# Side-chain replacements in a nanobody designed against a helix-turn-helix protein

Target, a helix-turn-helix domain-containing protein from the Terrabacteria group (possibly a single domain of it): MSTTMNPEKRRAELAHFLRNRRSRLAPTQVGLPEAGRRRTPGLRREEVATLANVSVTWYTWLEQGRDIKVSVPVLEGIGRCIIVP

Starting nanobody: QVQLVESGGGLVQAGDSLRVSCAGSGFPFAIYNLGWFRQAPGKEREFVASILITGSIDYADSVRGRFTISRDNAESMMYLQMNSLKPEDTAVYYCAAASLLSLDLDDEKNYKYWGQGTQVTVSS

Predicted complex (target, then binder):
Amino acid sequence: MSTTMNPEKRRAELAHFLRNRRSRLAPTQVGLPEAGRRRTPGLRREEVATLANVSVTWYTWLEQGRDIKVSVPVLEGIGRCIIVP
Amino acid sequence: QVQLVESGGGLVQAGDSLRVSCAGSGFPFAIYNLGWFRQAPGKEREFVASILITGSIDYADSVRGRFTISRDNAESMMYLQMNSLKPEDTAVYYCAAASLLSLDLDDEKNYKYWGQGTQVTVSS
């Protein structure tokens, strides 16, 4: 049976992928200081948002799989930050 | 400058296999969703297959089970392995790239970058 995956499932897949990438990045891989005082592994959402120059609210919505709209430069900023740091 | 360059097209007989390739340069290949489209003479360009940065893959019904899409982000390459070729697969095959939030990838309007195409001809 051939079907194109529905958009909600695709958004959820992307959200999960981005969350996994963020949780596996060391701060030093993205130019942040070693996390001596940090209690969580990986990058915080606010750190990604700052590095990609977006609001933390907007980035959180992206990781929640919401149907959001954004410009290509913003998307490339996120990609350079956490997909290809 | 952004480039997508297809290669590997040719003339084959029905039942044969052929692998076409797409080389990307001038942009961060790994953060783009990718697709293959084809256009037969006198027809509209049509979706063939897509592969997302998440690894999710979609195929047009006419090629499912015969064609396999893959990507190699380290080499900035995308591939389409075409098995059990039929004369109706004769077309110019195009690779294309879409931003990571473009999720309706069977619609050519969602693709930002396009190659110039490679001809595949399947004789009976």
């Amino acid at each position: 049976m051939s079907t194109t995956m529905n958009p909600e499932k695709r958004r959820a897949e992307l959200a999960h992928f981005l969350r996994n990438r963020r949780s596996r990045l060391a701060p030093t891989q993205v130019g942040l200081p070693e996390a001596g005082r940090r209690r969580t592994p990986g990058l915080r959402r606010e750190e990604v948002a700052t590095l990609a120059n977006v609001s933390v609210t907007w980035y959180t919505w992206l990781e929640q799989g919401r149907d959001i709209k954004v410009s290509v430069p913003v998307l490339e900023g996120i990609g350079r930050c956490i997909i290809v740091p | 400058q952004v480039q997508l360059v297809e290669s590997g097209g040719g003339l084959v007989q029905a039942g044969d296999s052929l692998r076409v390739s797409c080389a990307g340069s001038g942009f961060p290949f790994a953060i783009y969703n990718l697709g293959w489209f084809r256009q037969a003479p006198g027809k509209e360009r049509e979706f063939v297959a897509s592969i997302l940065i998440t690894g999710s893959i979609d195929y047009a019904d006419s090629v499912r089970g015969r064609f396999t899409i893959s990507r190699d982000n380290a080499e900035s390459m995308m591939y389409l392995q075409m098995n059990s070729l039929k004369p109706e697969d004769t077309a110019v095959y195009y690779c294309a790239a879409a931003s990571l939030l473009s999720l309706d990838l069977d619609d050519e309007k969602n693709y930002k970058y396009w190659g110039q195409g490679t001809q595949v001809t399947v004789s009976s």

The site lay across a helix near the target's N terminus, carrying Arg10, Glu13, Leu14 and Phe17, and a helical region near its C terminus, carrying Leu75, Glu76 and Ile83. The nanobody's CDR2 loop faced the former, CDR1 faced the latter, and CDR3 reached both. Residues were numbered sequentially along each chain, without an antibody numbering scheme.

All structures and binding effects were computed, and none was measured. Each mutant carried replacements in the nanobody and was compared with the parent sequence, meaning the best design up to that point.

## CDR2 at Arg10 and Glu13, with accompanying CDR3 positions

The predicted effect of p.Asp58His + p.Lys112Val was negative. Binder Asp58 had formed a salt bridge with target Arg10 and rested against target Met5, whereas His58 lay against target Thr3 and hydrogen-bonded to its backbone. Val112 gave up the lysine's faint contact with target Val72, and binder Thr54 lost target Glu13 and Leu14. Histidine lacks the negative charge that complements arginine, making the broken salt bridge a plausible cause, although the two replacements were not separated.

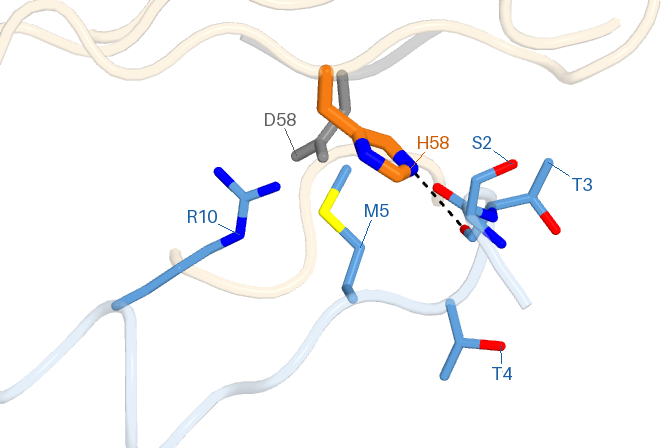
The p.Asp58His replacement beside target Thr3, Met5 and Arg10, with the old side chain in gray, the new one in orange and target residues in blue. In every panel, a dashed line is a polar contact in that particular model; some don't hold up in repeat predictions, and the text doesn't count them.

For p.Ile57Gln + p.Lys112Arg, the predicted effect was neutral, and the parent sequence was retained. Binder position 57 only grazed target Arg10, whether hydrophobic or polar. Arg112 kept the positive charge and settled more fully against target Val72, while binder Thr54 lost target Leu14. Either these changes were minor or they offset each other.

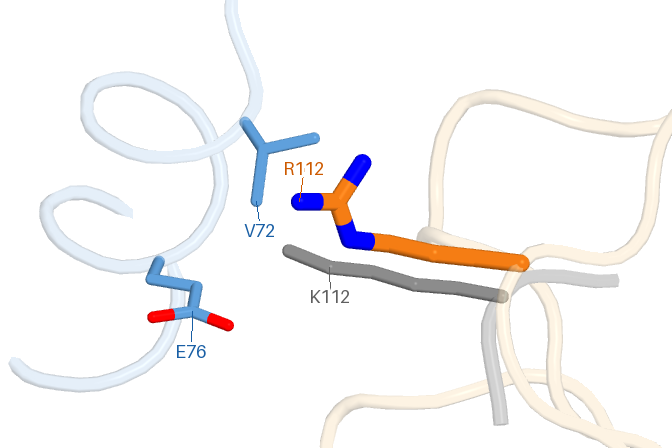
The p.Lys112Arg replacement near target Val72 and Glu76.

The single replacement p.Ser56Met had a negative predicted effect. Binder Ser56 had hydrogen-bonded to target Arg10 and Glu13, and methionine has no hydroxyl with which to do the same. The mutant could not be placed reliably on the target, so its new contacts remained unknown.

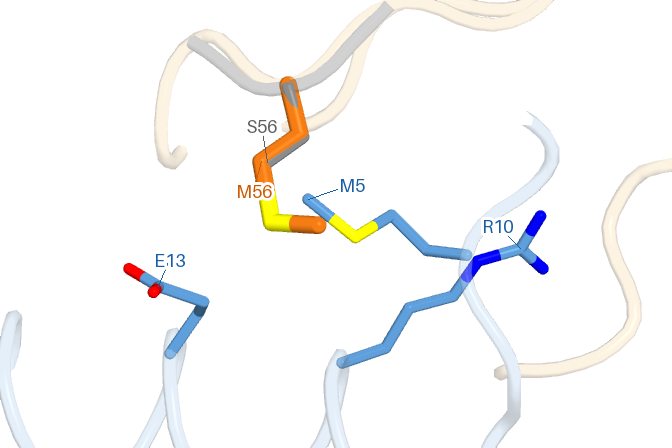
The p.Ser56Met replacement with target Met5, Arg10 and Glu13.

With p.Leu52Pro, the predicted effect was negative. Binder Leu52 had lain against target Arg10, which the shorter proline scarcely reached. The binder also lost the Asp58 salt bridge and the contact of Thr54 with target Leu14. A new hydrogen bond from the backbone of binder Leu103 to target Arg10 and a contact between binder Asp106 and target Thr4 did not compensate. Leucine may have helped hold the arginine in place, or proline may have distorted the CDR2 backbone.

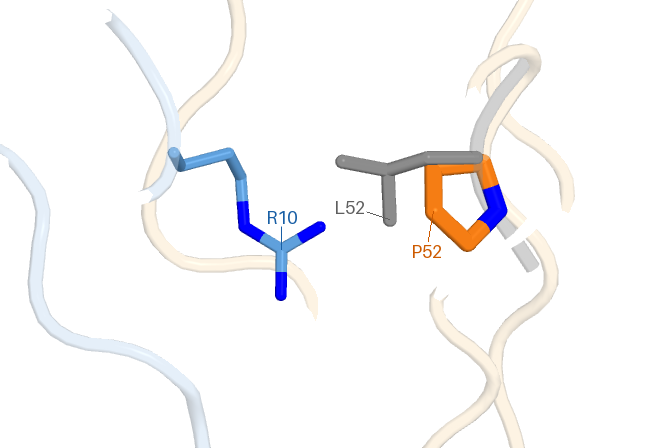
The p.Leu52Pro replacement next to target Arg10.

The mutant p.Ser56Arg + p.Ser99Tyr showed a strongly negative predicted effect. No dependable binding geometry emerged for it. In the parent sequence, Ser56 bonded to target Arg10 and Glu13, and Ser99 just brushed target Leu75. Both small side chains had become bulky, and one introduced positive charge near target Arg10, so crowding and repulsion were both possible explanations.

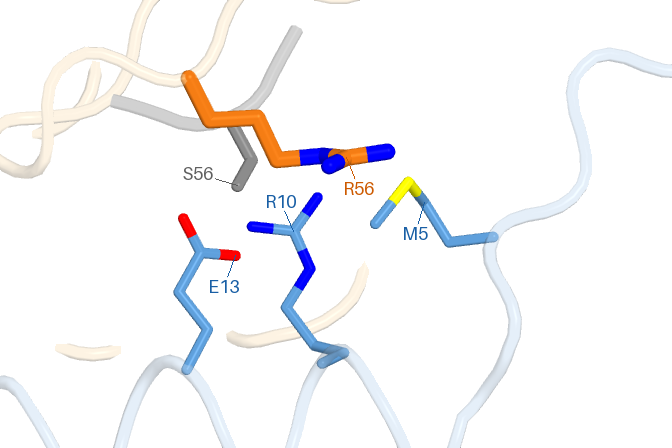
The p.Ser56Arg replacement with target Met5, Arg10 and Glu13.

## CDR3 between the target helices

The predicted effect of p.Leu100Phe was positive, and this mutant became the parent sequence. Binder Leu100 had contacted target Leu14 and Leu75. Phenylalanine preserved those contacts and extended to target Ile78 and Ile83, suggesting that its broad ring filled the hydrophobic surface between the helices more completely. In CDR2, Ser56 now packed against target Arg10, while Thr54 lost target Glu13.

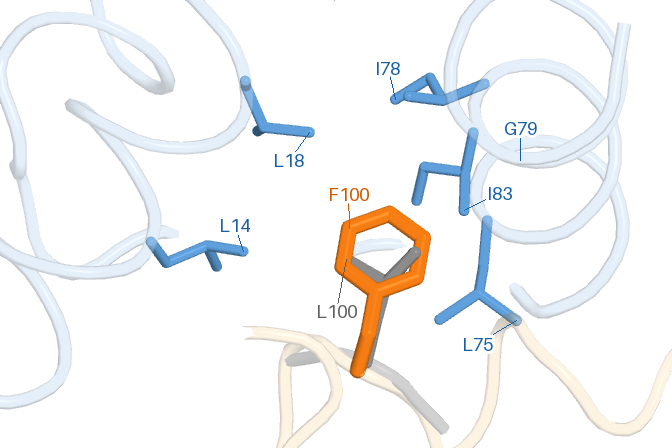
The p.Leu100Phe replacement among target Leu14, Leu75, Ile78 and Ile83.

For p.Leu103Asp + p.Leu105Tyr, the predicted effect was negative. Binder Leu103 had lain along target Arg10 and Arg11, whose side chains have nonpolar stems beneath their charged tips. Asp103 exchanged this packing for a backbone hydrogen bond to target Arg10 and came close to the like charge of target Asp67. Position 105 shifted from target Met5 to Arg10, and binder Asp104 took over the Arg10 salt bridge from Asp58. Lost packing, repulsion and the rearrangement around the arginine could each have contributed.

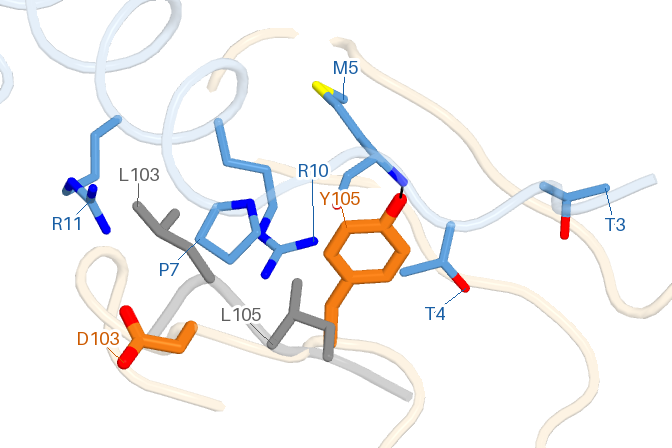
The p.Leu103Asp + p.Leu105Tyr replacements near target Met5, Pro7, Arg10 and Arg11.

## CDR2 along Phe17 and Glu13

A large negative effect was predicted for p.Ile53Asn + p.Tyr59Lys. Binder Ile53 had rested on target Phe17, whereas Tyr59 had no persistent target contact, and the mutant's position on the target was uncertain. A polar amide is a poor substitute for isoleucine on a hydrophobic surface, but an indirect effect of Lys59 on the nanobody could not be excluded.

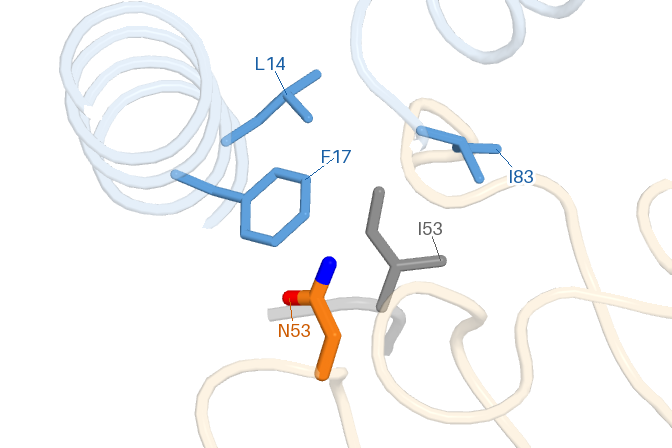
The p.Ile53Asn replacement facing target Leu14, Phe17 and Ile83.

On the Phe100 parent sequence, p.Ser56Met had a negative predicted effect. This time the contacts could be read: Met56 lay against target Met5, Arg10 and Glu13, but the serine's hydrogen bond to Glu13 was gone. Binder Asp58 and Leu105 both lost target Met5, while the Leu103 backbone gained a hydrogen bond to target Arg10. In this setting, the longer side chain appeared to displace its neighbors' contacts as well as remove a polar one.

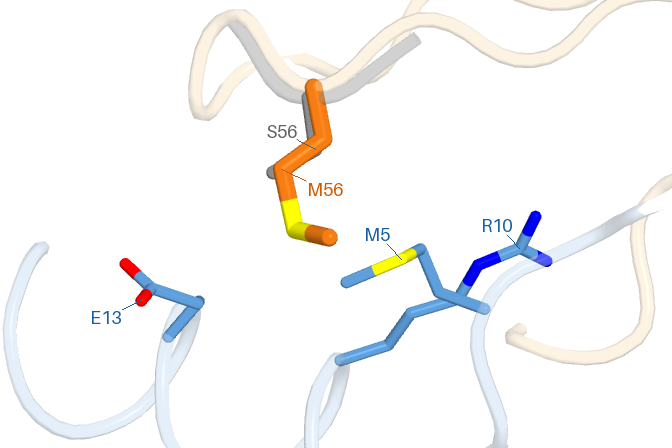
The p.Ser56Met replacement in the Phe100 background, beside target Met5, Arg10 and Glu13.

The predicted effect of p.Ile53Ala + p.Ile57Gln was strongly negative. The mutant yielded no trustworthy arrangement on the target. Alanine removed most of the side chain that had covered target Phe17, while Ile57 had only grazed target Arg10. Because Gln57 had been tolerated in an earlier mutant, position 53 was the likelier cause. Together with the asparagine result, this suggested a need for both bulk and hydrophobicity there.

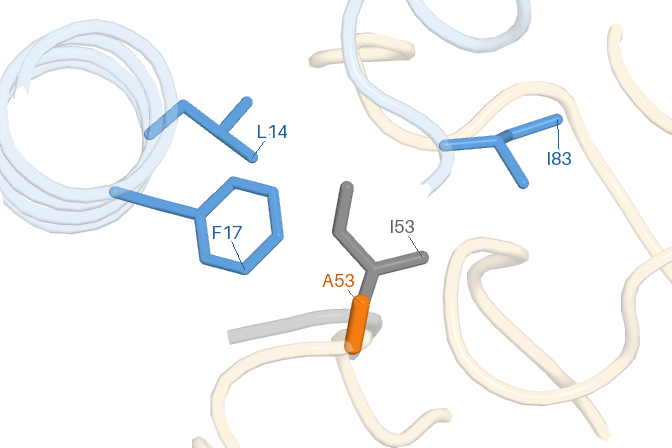
The p.Ile53Ala replacement facing target Leu14, Phe17 and Ile83.

## CDR3 beside Pro7 and Val72, and position 56 of CDR2

The pair p.Leu103Val + p.Asp104Glu had a positive predicted effect, and both replacements were carried into the parent sequence. Binder Val103 retained the leucine's packing on target Arg10 and Arg11 and added target Pro7. Glu104 also reached Pro7, whereas the shorter aspartate had only skimmed target Met5. Binder Leu105 lost Met5, but in CDR1, Pro28 gained target Glu76 and Tyr32 gained target Leu75. The loop seemed to fit the start of the helix better, although this mutant could not apportion the benefit.

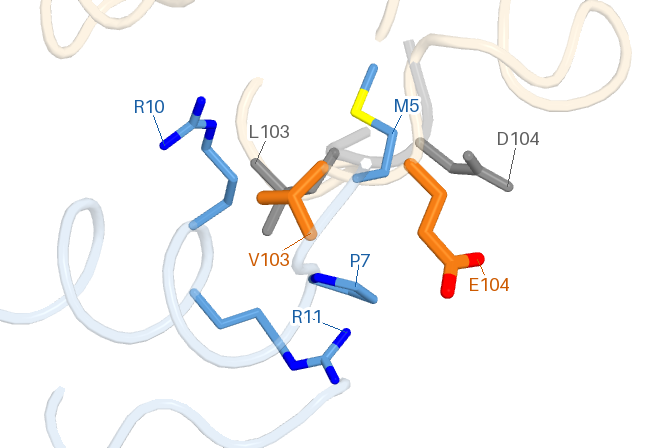
The p.Leu103Val + p.Asp104Glu replacements near target Met5, Pro7, Arg10 and Arg11.

For p.Ser56Met + p.Val103Leu, the predicted effect was negative. The restored binder Leu103 still packed against target Arg10 and Arg11 and made a backbone hydrogen bond to Arg10, but it lacked the valine's contact with target Pro7. Met56 touched target Arg10 and Glu13 without the serine's hydrogen bond, and binder Ile53 lost a contact with target Ile83. Either replacement could have been responsible.

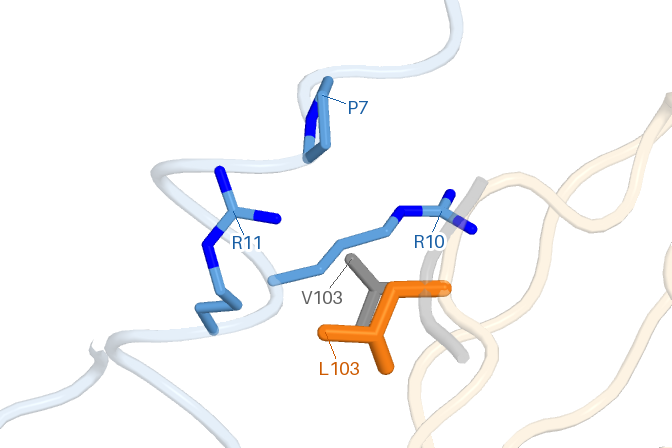
The p.Val103Leu replacement beside target Pro7, Arg10 and Arg11.

Combining p.Ser56Met + p.Lys112Arg gave an essentially neutral predicted effect, leaving the parent sequence in place. Met56 again traded the hydrogen bond to target Glu13 for packing, and Arg112 met target Val72 as lysine had. That hydrogen bond was therefore apparently dispensable in this background, which pointed toward Leu103 as a source of the preceding mutant's decline.

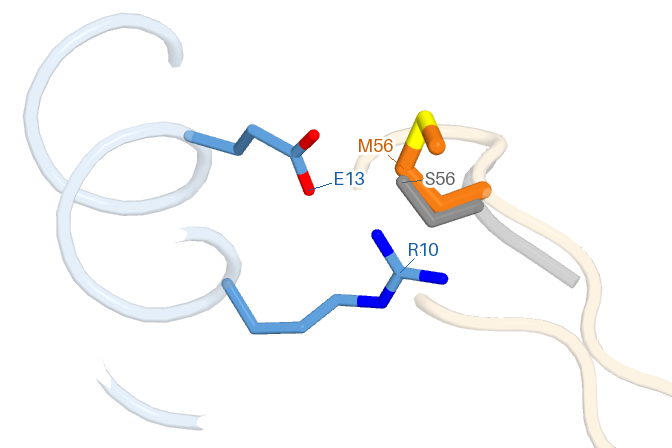
The p.Ser56Met replacement in the Val103 background, beside target Arg10 and Glu13.

On its own, p.Lys112Arg was also neutral in its predicted effect and was not adopted. Both long, basic side chains rested on target Val72, with no other contact changes. This made it unlikely that a benefit from arginine had concealed a substantial cost of Met56 in the previous mutant.

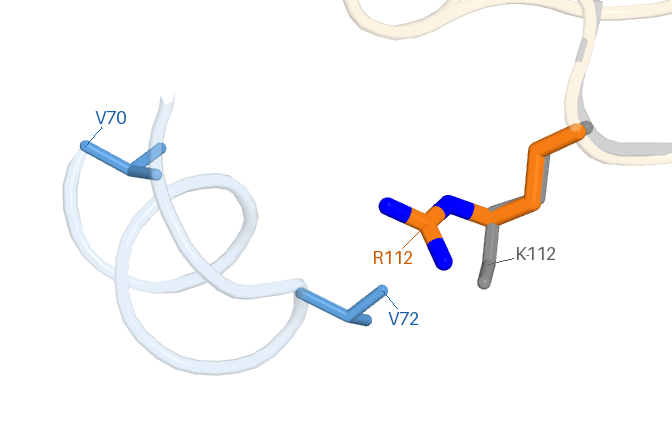
The p.Lys112Arg replacement near target Val70 and Val72.

## CDR1 and CDR3 along the Leu75 helix

A negative effect was predicted for p.Ile31Tyr + p.Phe100Met. Binder Tyr31 kept target Gly79 and Ile83, gained Val84 and hydrogen-bonded to the Arg80 backbone, but lost the isoleucine's contact with Glu76. Met100 retained target Leu75 and Ile83 while giving up Leu14 and Ile78. Binder Pro28, Tyr32 and Ile53 also lost contacts on this side. The narrower methionine probably covered the hydrophobic surface less well than phenylalanine, although tyrosine may have shared the responsibility.

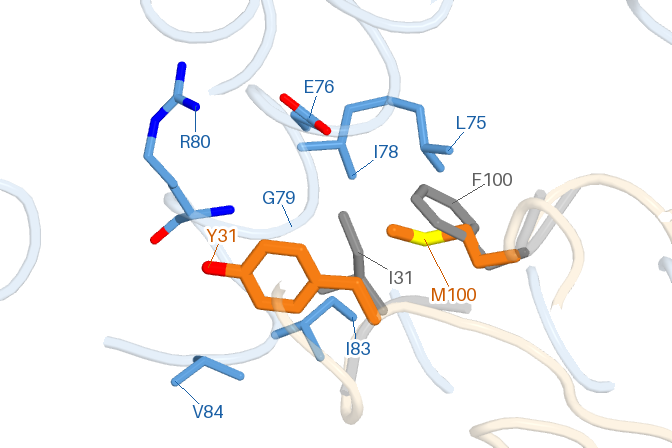
The p.Ile31Tyr + p.Phe100Met replacements along target Leu75, Glu76, Ile78, Arg80, Ile83 and Val84.

With p.Phe100Pro, the predicted effect was negative. Binder Pro100 lay against target Val70, Ser71, Val72 and Leu75, away from the Leu14, Ile78 and Ile83 that phenylalanine had reached. Other contacts shifted too: binder Leu101 gained target Leu14, and Ile31 gained target Leu75 as Ser99 lost it. The small, rigid proline appeared unable to span the helices, and the rearranged interface did not make up for it.

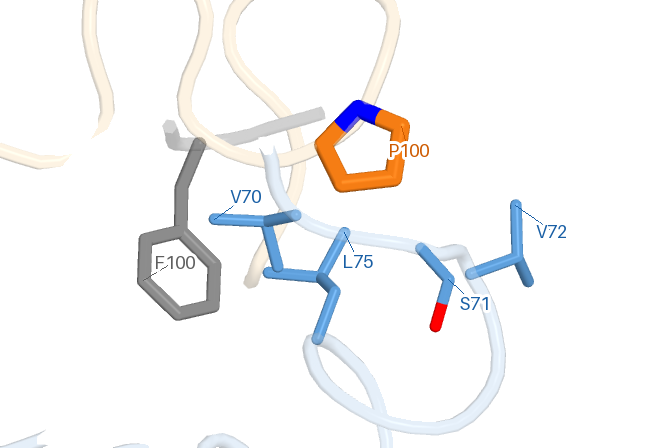
The p.Phe100Pro replacement near target Val70, Ser71, Val72 and Leu75, with the previous binder superimposed on the new pose.

The replacement p.Phe29Ile was about neutral in its predicted effect and was not carried forward. Neither side chain held a stable contact with the target. Nearby, binder Phe27 took over target Glu76 as Pro28 moved to target Val84, and Thr54 in CDR2 regained target Glu13. Position 29 thus seemed to influence contacts only indirectly.

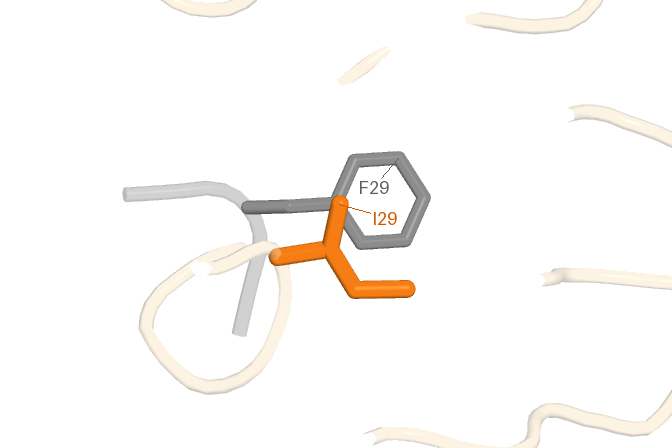
The p.Phe29Ile replacement, with no target residue close enough to be drawn.

The predicted effect of p.Ser99Thr + p.Lys112Arg was positive, and the mutant became the parent sequence. Binder Thr99 packed on target Leu75 and Arg112 on target Val72, as their predecessors had. Binder Tyr32 lost target Leu75, Ile53 lost Ile83 and Leu101 lost Val70, so the contacts did not explain the gain. Since Arg112 alone had been neutral on the same parent sequence, threonine was implicated, either by itself or together with arginine. Its extra methyl group may have fitted Leu75 more snugly or steadied the loop.

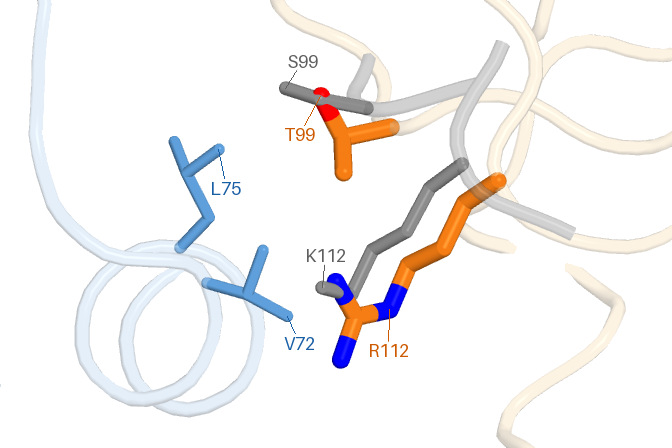
The p.Ser99Thr + p.Lys112Arg replacements beside target Val72 and Leu75.

## The resulting interface

The best design carried p.Ser99Thr + p.Leu100Phe + p.Leu103Val + p.Asp104Glu + p.Lys112Arg, all in CDR3. Its predicted binding was far better than that of the starting nanobody, and its interface was modelled with confidence.

Final nanobody: QVQLVESGGGLVQAGDSLRVSCAGSGFPFAIYNLGWFRQAPGKEREFVASILITGSIDYADSVRGRFTISRDNAESMMYLQMNSLKPEDTAVYYCAAATFLSVELDDEKNYRYWGQGTQVTVSS

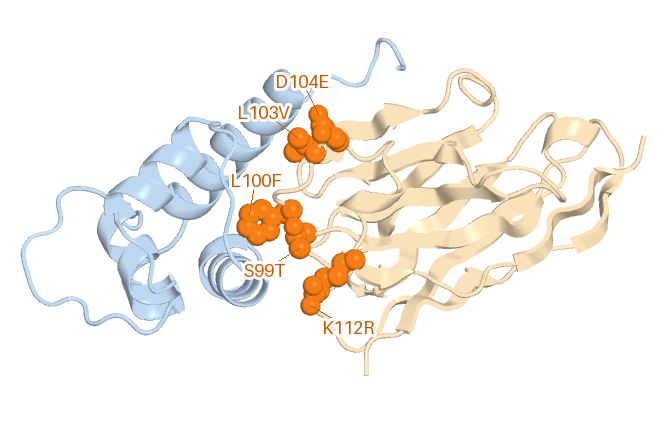
The final complex, with the target in pale blue, the nanobody in pale orange and the side chains that differ from the start as orange spheres.

The predictions favored broad hydrophobic coverage of target Leu14, Phe17, Leu75, Ile78 and Ile83. This came from an aromatic ring at binder position 100 and a bulky aliphatic side chain at 53, supported by Thr54, Thr99 and Leu101. Binder Ile31 and Tyr32 covered the adjoining edge, with the tyrosine hydrogen-bonded to target Glu76.

Around target Arg10, the favored arrangement combined nonpolar packing from binder Leu52 and Val103 with a salt bridge from Asp58, while Val103 and Glu104 reached target Pro7. A small hydroxyl side chain remained the safest choice at binder position 56, where methionine was at best neutral. Position 112 accepted either lysine or arginine against target Val72, and positions 29 and 57 appeared tolerant in the few variants examined.

The predictions argued against proline at binder position 52 or 100. With less certainty, because they were tested in pairs, they also disfavored a small or polar residue at 53, loss of the acid at 58, methionine at 100, an acid at 103, and bulky residues at 56 and 99 together.